# Side-chain swaps in a minibinder against a bacterial nucleotidyltransferase domain protein

## Starting design

The target is a bacterial polymerase beta nucleotidyltransferase domain-containing protein, and the binder is a 68-residue minibinder.

Target: MTDLNKLIEELNSELKKLYPDYNGVYFHGSRLKEKAQDDSDYDLVFIFNREIDWRFEEEIWRIVYNYDLKYNIIIDARIYSTTKIKSPLTPFKESVLSKSKYYAA

Starting binder: NDEDVEDKIEEIARKVEKKVKRIAIKKGLKGDDAAILIIFAIRRYMRENYEYDESVIEIVEALLEKLA

Predicted complex (target, then binder):
């Protein structure tokens, strides 16, 4: 699918340029589609090597929203640090680590 | 316990976020427009107060109806 690869290439390129500690993104689709009200087109989990606070999440969410507009899609963006995606484990994080495709930046 | 309340708050916030985002995209609203700021304000308020509040959902749904 060229649309997904194009989306990921653009996101990885922009985020790496803005944030040198950006590692990449997991594409995770299956868990969120189990909910009746889940209508996102892409479930993306972005990984940075820093502590993640509300202000940083807002920065990333604003960048991602430009892609929602450009491609007329809904991205469910979640942001974790390199350590927090692995610990503490939750059912969601286990699903991301085991069932997602990772695209390194 | 506090973790269960936080999880419920986060799930509600994500549900509201997706509804507002869908409307904002249809209208071409940019990231600094009122609808997007409302999403951030709600998530911040609920996270800082550790509060599940169905009245917040009603307020956001009413705002969404006006935007649509």
């Amino acid at each position: 699918m060229t649309d997904l690869n194009k989306l990921i290439e653009e996101l990885n390129s922009e985020l790496k340029k803005l944030y040198p500690d950006y590692n990449g993104v997991y594409f995770h689709g299956s868990r969120l589609k189990e909910k009746a009200q889940d209508d996102s087109d892409y479930d993306l989990v972005f990984i940075f090597n820093r502590e993640i606070d509300w202000r940083f999440e807002e920065e990333i969410w604003r960048i991602v929203y430009n892609y929602d507009l450009k491609y007329n899609i809904i991205i469910d963006a979640r942001i974790y640090s390199t350590t927090k995606i692995k610990s503490p484990l939750t059912p969601f994080k286990e699903s991301v680590l085991s069932k997602s495709k990772y695209y390194a930046a | 316990n506090d973790e269960d309340v936080e999880d419920k708050i986060e799930e509600i916030a994500r549900k509201v976020e997706k509804k507002v985002k869908r409307i904002a995209i249809k209208k071409g609203l940019k990231g600094d427009d009122a609808a997007i700021l409302i999403i951030f304000a709600i998530r911040r308020y609920m996270r800082e107060n550790y509060e599940y509040d169905e009245s917040v959902i009603e307020i956001v749904e009413a705002l969404l109806e006006k935007l649509a």

All structures and binding effects here come from computation, not experiment.

The binder's first helix crosses a target strand, where R14 and K18 pair with target D76, while K21 pairs with D68 on a neighboring target helix. The binder's second helix lays I36, L37 and F40 against the target's helical surface around W61, R62 and Y65. Each candidate is made from, and compared with, the best design so far, called the incumbent.

## R14D

The binder bearing R14D is predicted to engage the target less tightly than the incumbent. Binder R14 forms a salt bridge with target D76 and rests against R78. Aspartate probably repels D76 instead, and no reliable pose emerges.

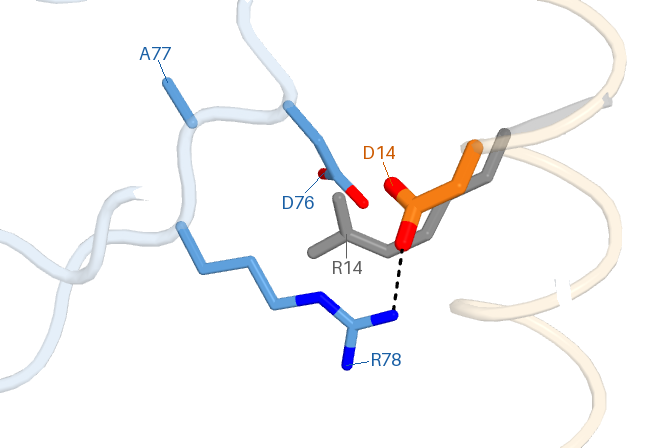
R14D near target D76, A77 and R78, with the old side chain gray, the new one orange and target residues blue. In every panel, a dashed line is a polar contact in that particular model; the text follows the consensus of the predictions, so the two can differ.

## K21M+L37V

Given K21M+L37V, predicted binding drops. Binder K21 pairs with target D68 and hydrogen-bonds to the I75 backbone, while binder L37 touches target R62. Methionine lacks the charge and valine is shorter, but the candidate has no dependable placement and the swaps' effects cannot be separated.

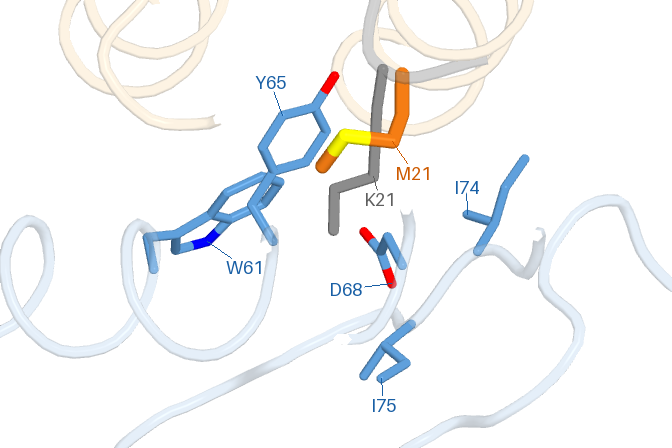
K21M with target W61, Y65, D68, I74 and I75.

## D32V

The D32V variant reduces modelled binding. Binder D32, in the loop, only grazes target R62, which hardly explains why the pose becomes uncertain.

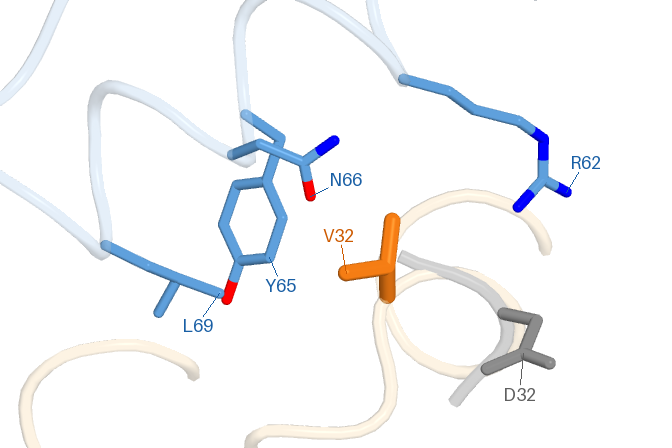
D32V laid onto the earlier pose, with target R62, Y65, N66 and L69.

## I25M+K30L

With I25M+K30L, the binder is expected to bind better, and this candidate becomes the incumbent. The pose shifts. Binder I25 lay against target Y65 and D68, whereas M25 reaches N72, I73 and I74. Binder K30 only skimmed target Y65 and L69, whereas L30 rests on Y65 and makes a backbone hydrogen bond to it. Better nonpolar packing plausibly helps, though neither swap can be credited alone.

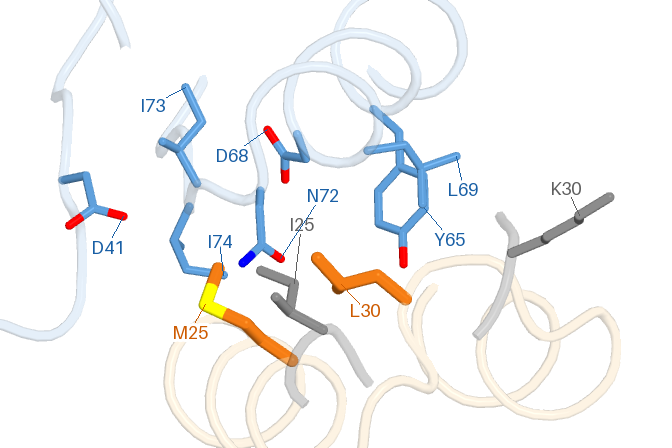
I25M+K30L, with the old binder laid onto the new pose, near target Y65, N72, I73 and I74.

## D7T+F40Y

Introducing D7T+F40Y severely compromises predicted affinity. Binder D7 touches target T90, and binder F40 nestles among target E58, W61, R62 and Y65. No convincing pose survives, and either swap could be responsible.

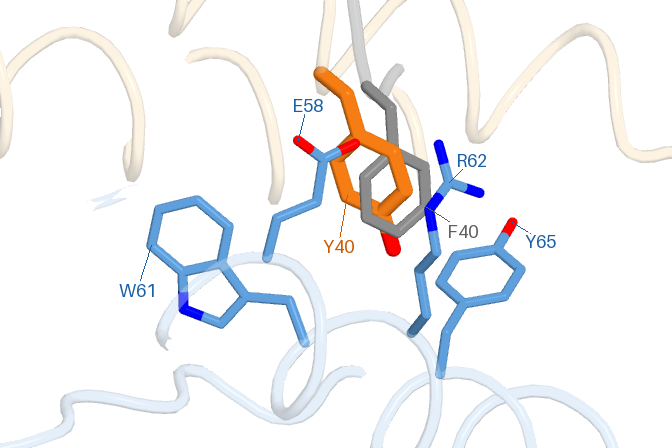
F40Y laid onto the earlier pose, with target E58, W61, R62 and Y65.

## I36Y

The binder bearing I36Y is computed to hold the target far less tightly. Binder I36 sits against target Y65, where a bulky ring may not fit, and the variant cannot be placed with confidence.

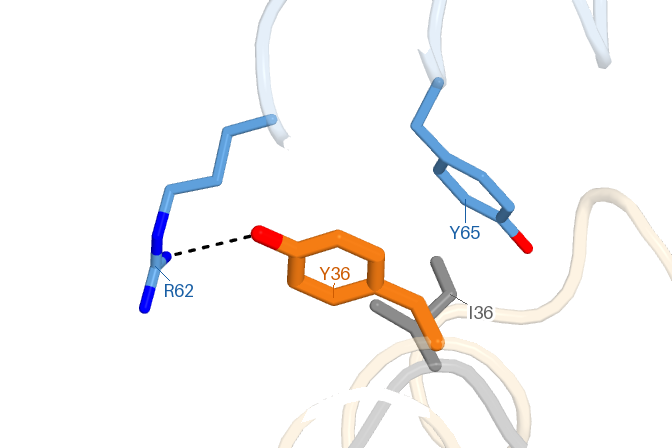
I36Y beside target R62 and Y65.

## F40I

Given F40I, predicted binding falls sharply, and the pose is unresolved. Branched isoleucine probably cannot reproduce the broad, flat contact that binder F40 makes around target W61 and Y65.

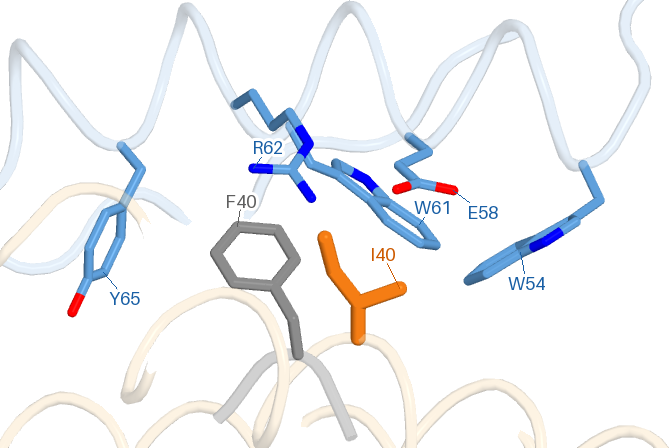
F40I with target W54, E58, W61, R62 and Y65.

## K21M

K21M by itself greatly reduces modelled binding, leaving no trustworthy pose. Methionine could mimic lysine's packing against target Y65 and I74, but not its bonds to D68 and the I75 backbone. The charged tip therefore appears important.

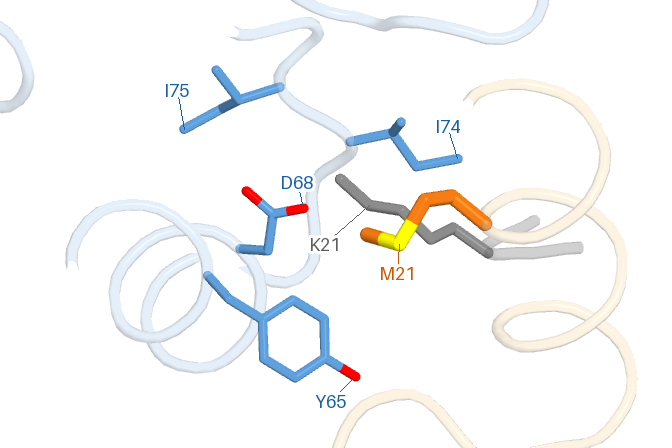
K21M with target Y65, D68, I74 and I75.

## D7Y

With D7Y, the binder is expected to bind about as well as before, and the incumbent stays. Tyrosine touches target T90, as aspartate did. Binder E11 gains a salt bridge with target R78 while binder E10 approaches the like-charged target E57, changes that may cancel.

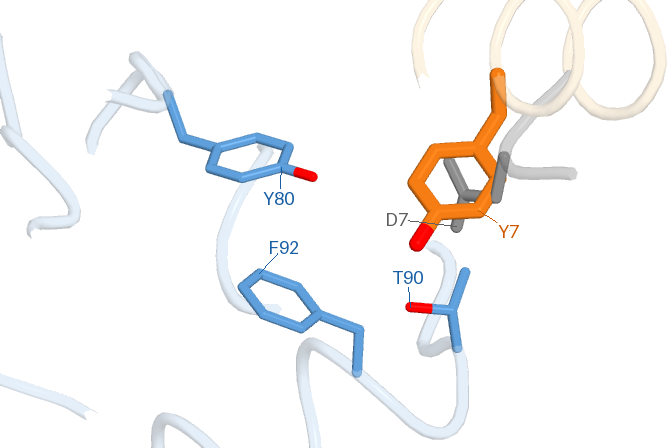
D7Y near target Y80, T90 and F92.

## R14S

Introducing R14S improves predicted affinity, and the swap is kept. Arginine paired with target D76 and bonded to the A77 backbone, but lay close to the positive R78. Serine hydrogen-bonds to D76, and binder E3 gains salt bridges with target K84 and K93. A neutral residue plausibly suits this mixed-charge spot, where arginine would repel R78 and aspartate would repel D76.

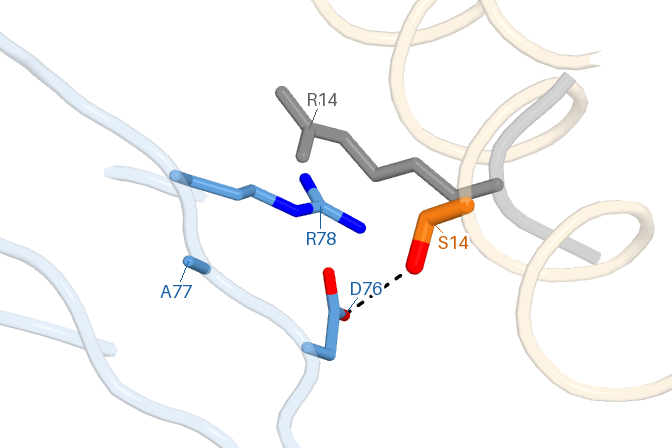
R14S with target D76, A77 and R78.

## E3Y+S14R

The binder bearing E3Y+S14R is predicted to engage the target far less tightly. Binder Y3 keeps contact with target T90 but loses glutamate's pairing with K84 and K93. The restored R14 again pairs with target D76 beside the like-charged R78. Undoing R14S probably costs something, but the share due to E3Y is unknown.

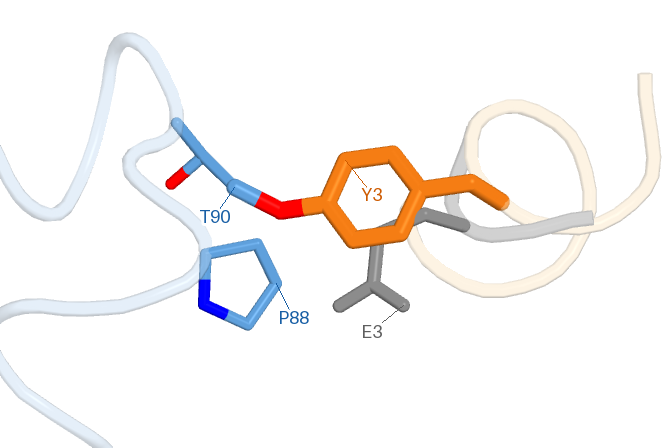
E3Y near target P88 and T90, with the old binder laid onto the new pose.

## R43Q

Given R43Q, computed binding stays about level, and the swap is not adopted. Glutamine keeps arginine's contact with target W61 but gives up its bonds to D76 and the A77 backbone. Removing a positive charge near target R78 may offset that loss.

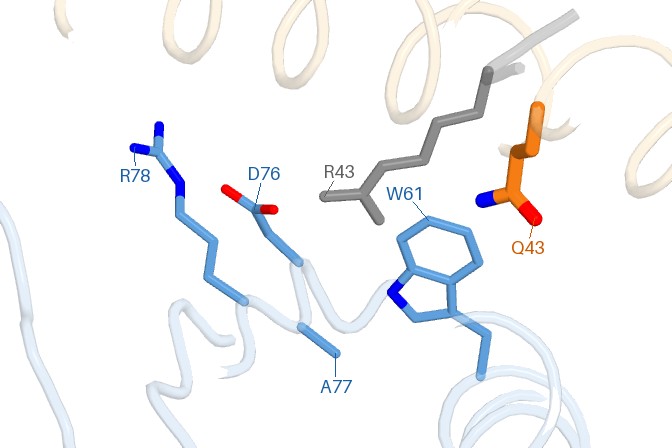
R43Q with target W61, D76, A77 and R78.

## R47Q

The R47Q variant reduces predicted binding. Binder R47 pairs with target E57 and leans on W61, whereas glutamine makes no lasting contact. Arginine's reach and charge seem useful here, although contacts elsewhere also rearrange.

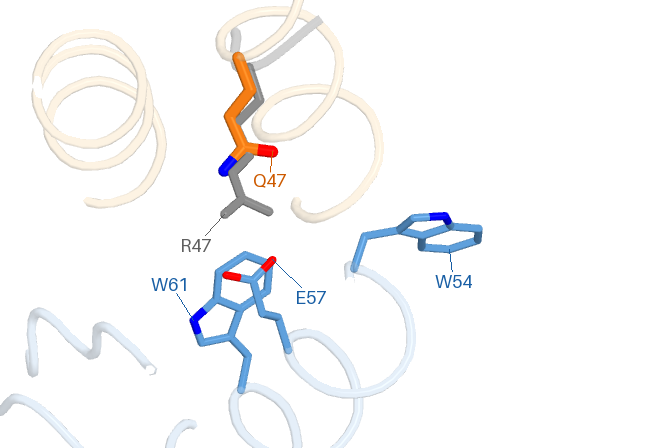
R47Q near target W54, E57 and W61.

## F40Y

With F40Y alone, the binder is expected to bind far worse. Tyrosine still meets target W61 and Y65 and adds a hydrogen bond to the W61 backbone, but loses R62. Binder R44 also loses its salt bridge with target E58. Accommodating the hydroxyl may disturb a close fit, which could also account for the D7T+F40Y result.

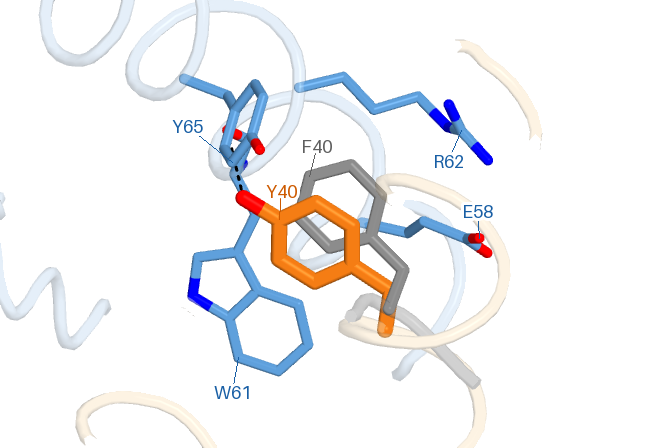
F40Y with target E58, W61, R62 and Y65.

## K21E

Introducing K21E heavily compromises modelled affinity, and no credible pose is found. Glutamate would face target D68 with a like charge and cannot donate a hydrogen bond to the I75 backbone. Together with K21M, this suggests that the site needs a positive group.

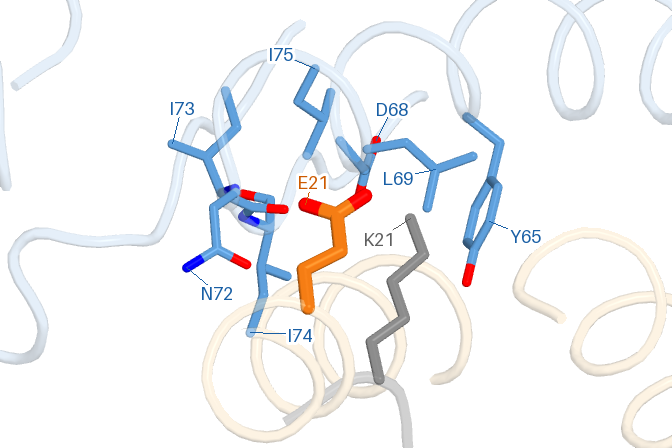
K21E laid onto the earlier pose, with target Y65, D68, I74 and I75.

## E3Y+F40E

The binder bearing E3Y+F40E is computed to bind far less tightly, with no settled pose. The swaps remove the charge that pairs with target K84 and K93 and replace the ring against W61 and Y65 with an acid. The earlier F40 variants make F40E a likely contributor, but neither swap is isolated.

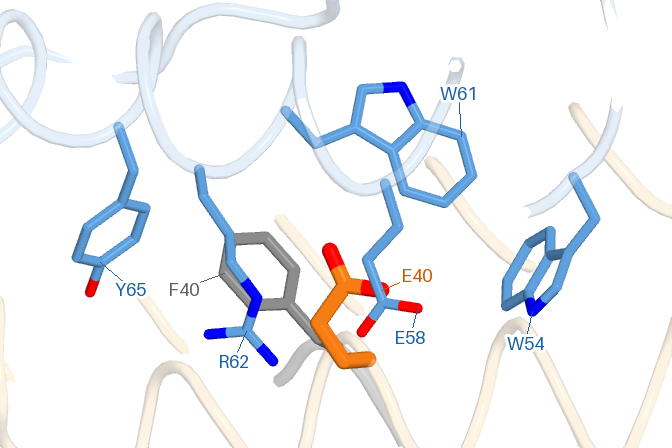
F40E laid onto the earlier pose, with target E58, W61, R62 and Y65.

## E17R

Given E17R, predicted binding rises greatly, and this candidate becomes the incumbent. Binder E17 has no persistent contact in the preceding design, whereas R17 forms a salt bridge with target D76, which binder K18 relinquishes. Binder S14 adds a hydrogen bond to target R78. Trading an acid for a base near D76 apparently outweighs the proximity of R78.

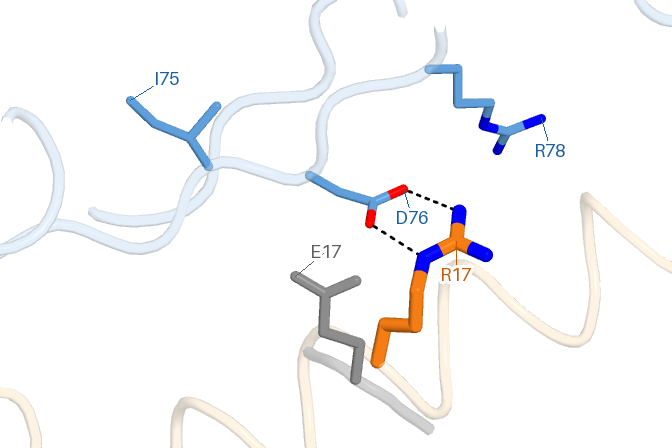
E17R with target I75, D76 and R78.

## D7M+R43Y

The D7M+R43Y variant greatly reduces predicted binding, so the incumbent stays. Binder M7 touches target P91 but loses aspartate's hydrogen bonds to Y80 and T90. Binder Y43 keeps the contact with target W61 and adds W54. The pose shifts, and binder E3 and S14 lose their bonds to target K93 and R78. Each position tolerated a different swap earlier, so the cause remains unassigned.

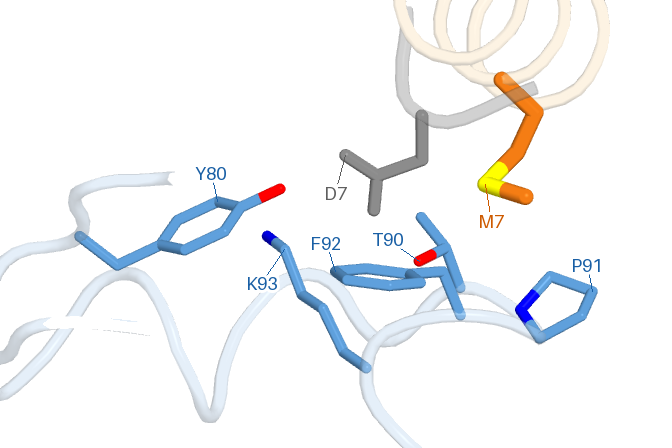
D7M near target Y80, T90, P91 and K93.

## Final design

The best design carries R14S+E17R+I25M+K30L. It is predicted to bind far better than the starting design, with a confidently modelled interface.

Final binder: NDEDVEDKIEEIASKVRKKVKRIAMKKGLLGDDAAILIIFAIRRYMRENYEYDESVIEIVEALLEKLA

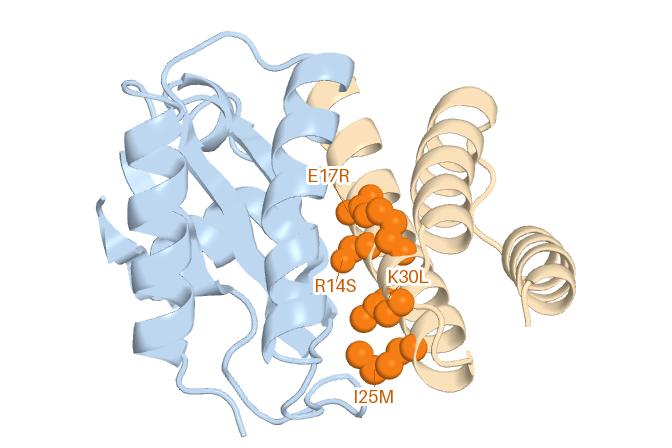
The final complex, with the target pale blue, the binder pale orange and side chains that differ from the start as orange spheres.

## What the target wants

Along the binder's first helix, the predictions favor lysine at 21, serving target D68 and the I75 backbone, and arginine at 17, pairing with target D76. Binder position 14 does best with a small, neutral hydrogen-bonding residue between target D76 and R78. Binder E3 complements target K93, though its contribution is never tested alone.

Around target Y65, the predictions favor nonpolar packing: phenylalanine at binder position 40, isoleucine at 36 and, as a pair, leucine at 30 with methionine at 25 reaching toward target I74. Arginine is preferred to glutamine at binder position 47, while positions 7 and 43 tolerate tyrosine and glutamine, respectively.

The swaps to avoid, by these predictions, are those that remove or reverse the charge at binder position 21, put an acid at 14, place valine at 32 or a bulky ring at 36, or replace F40, even with tyrosine.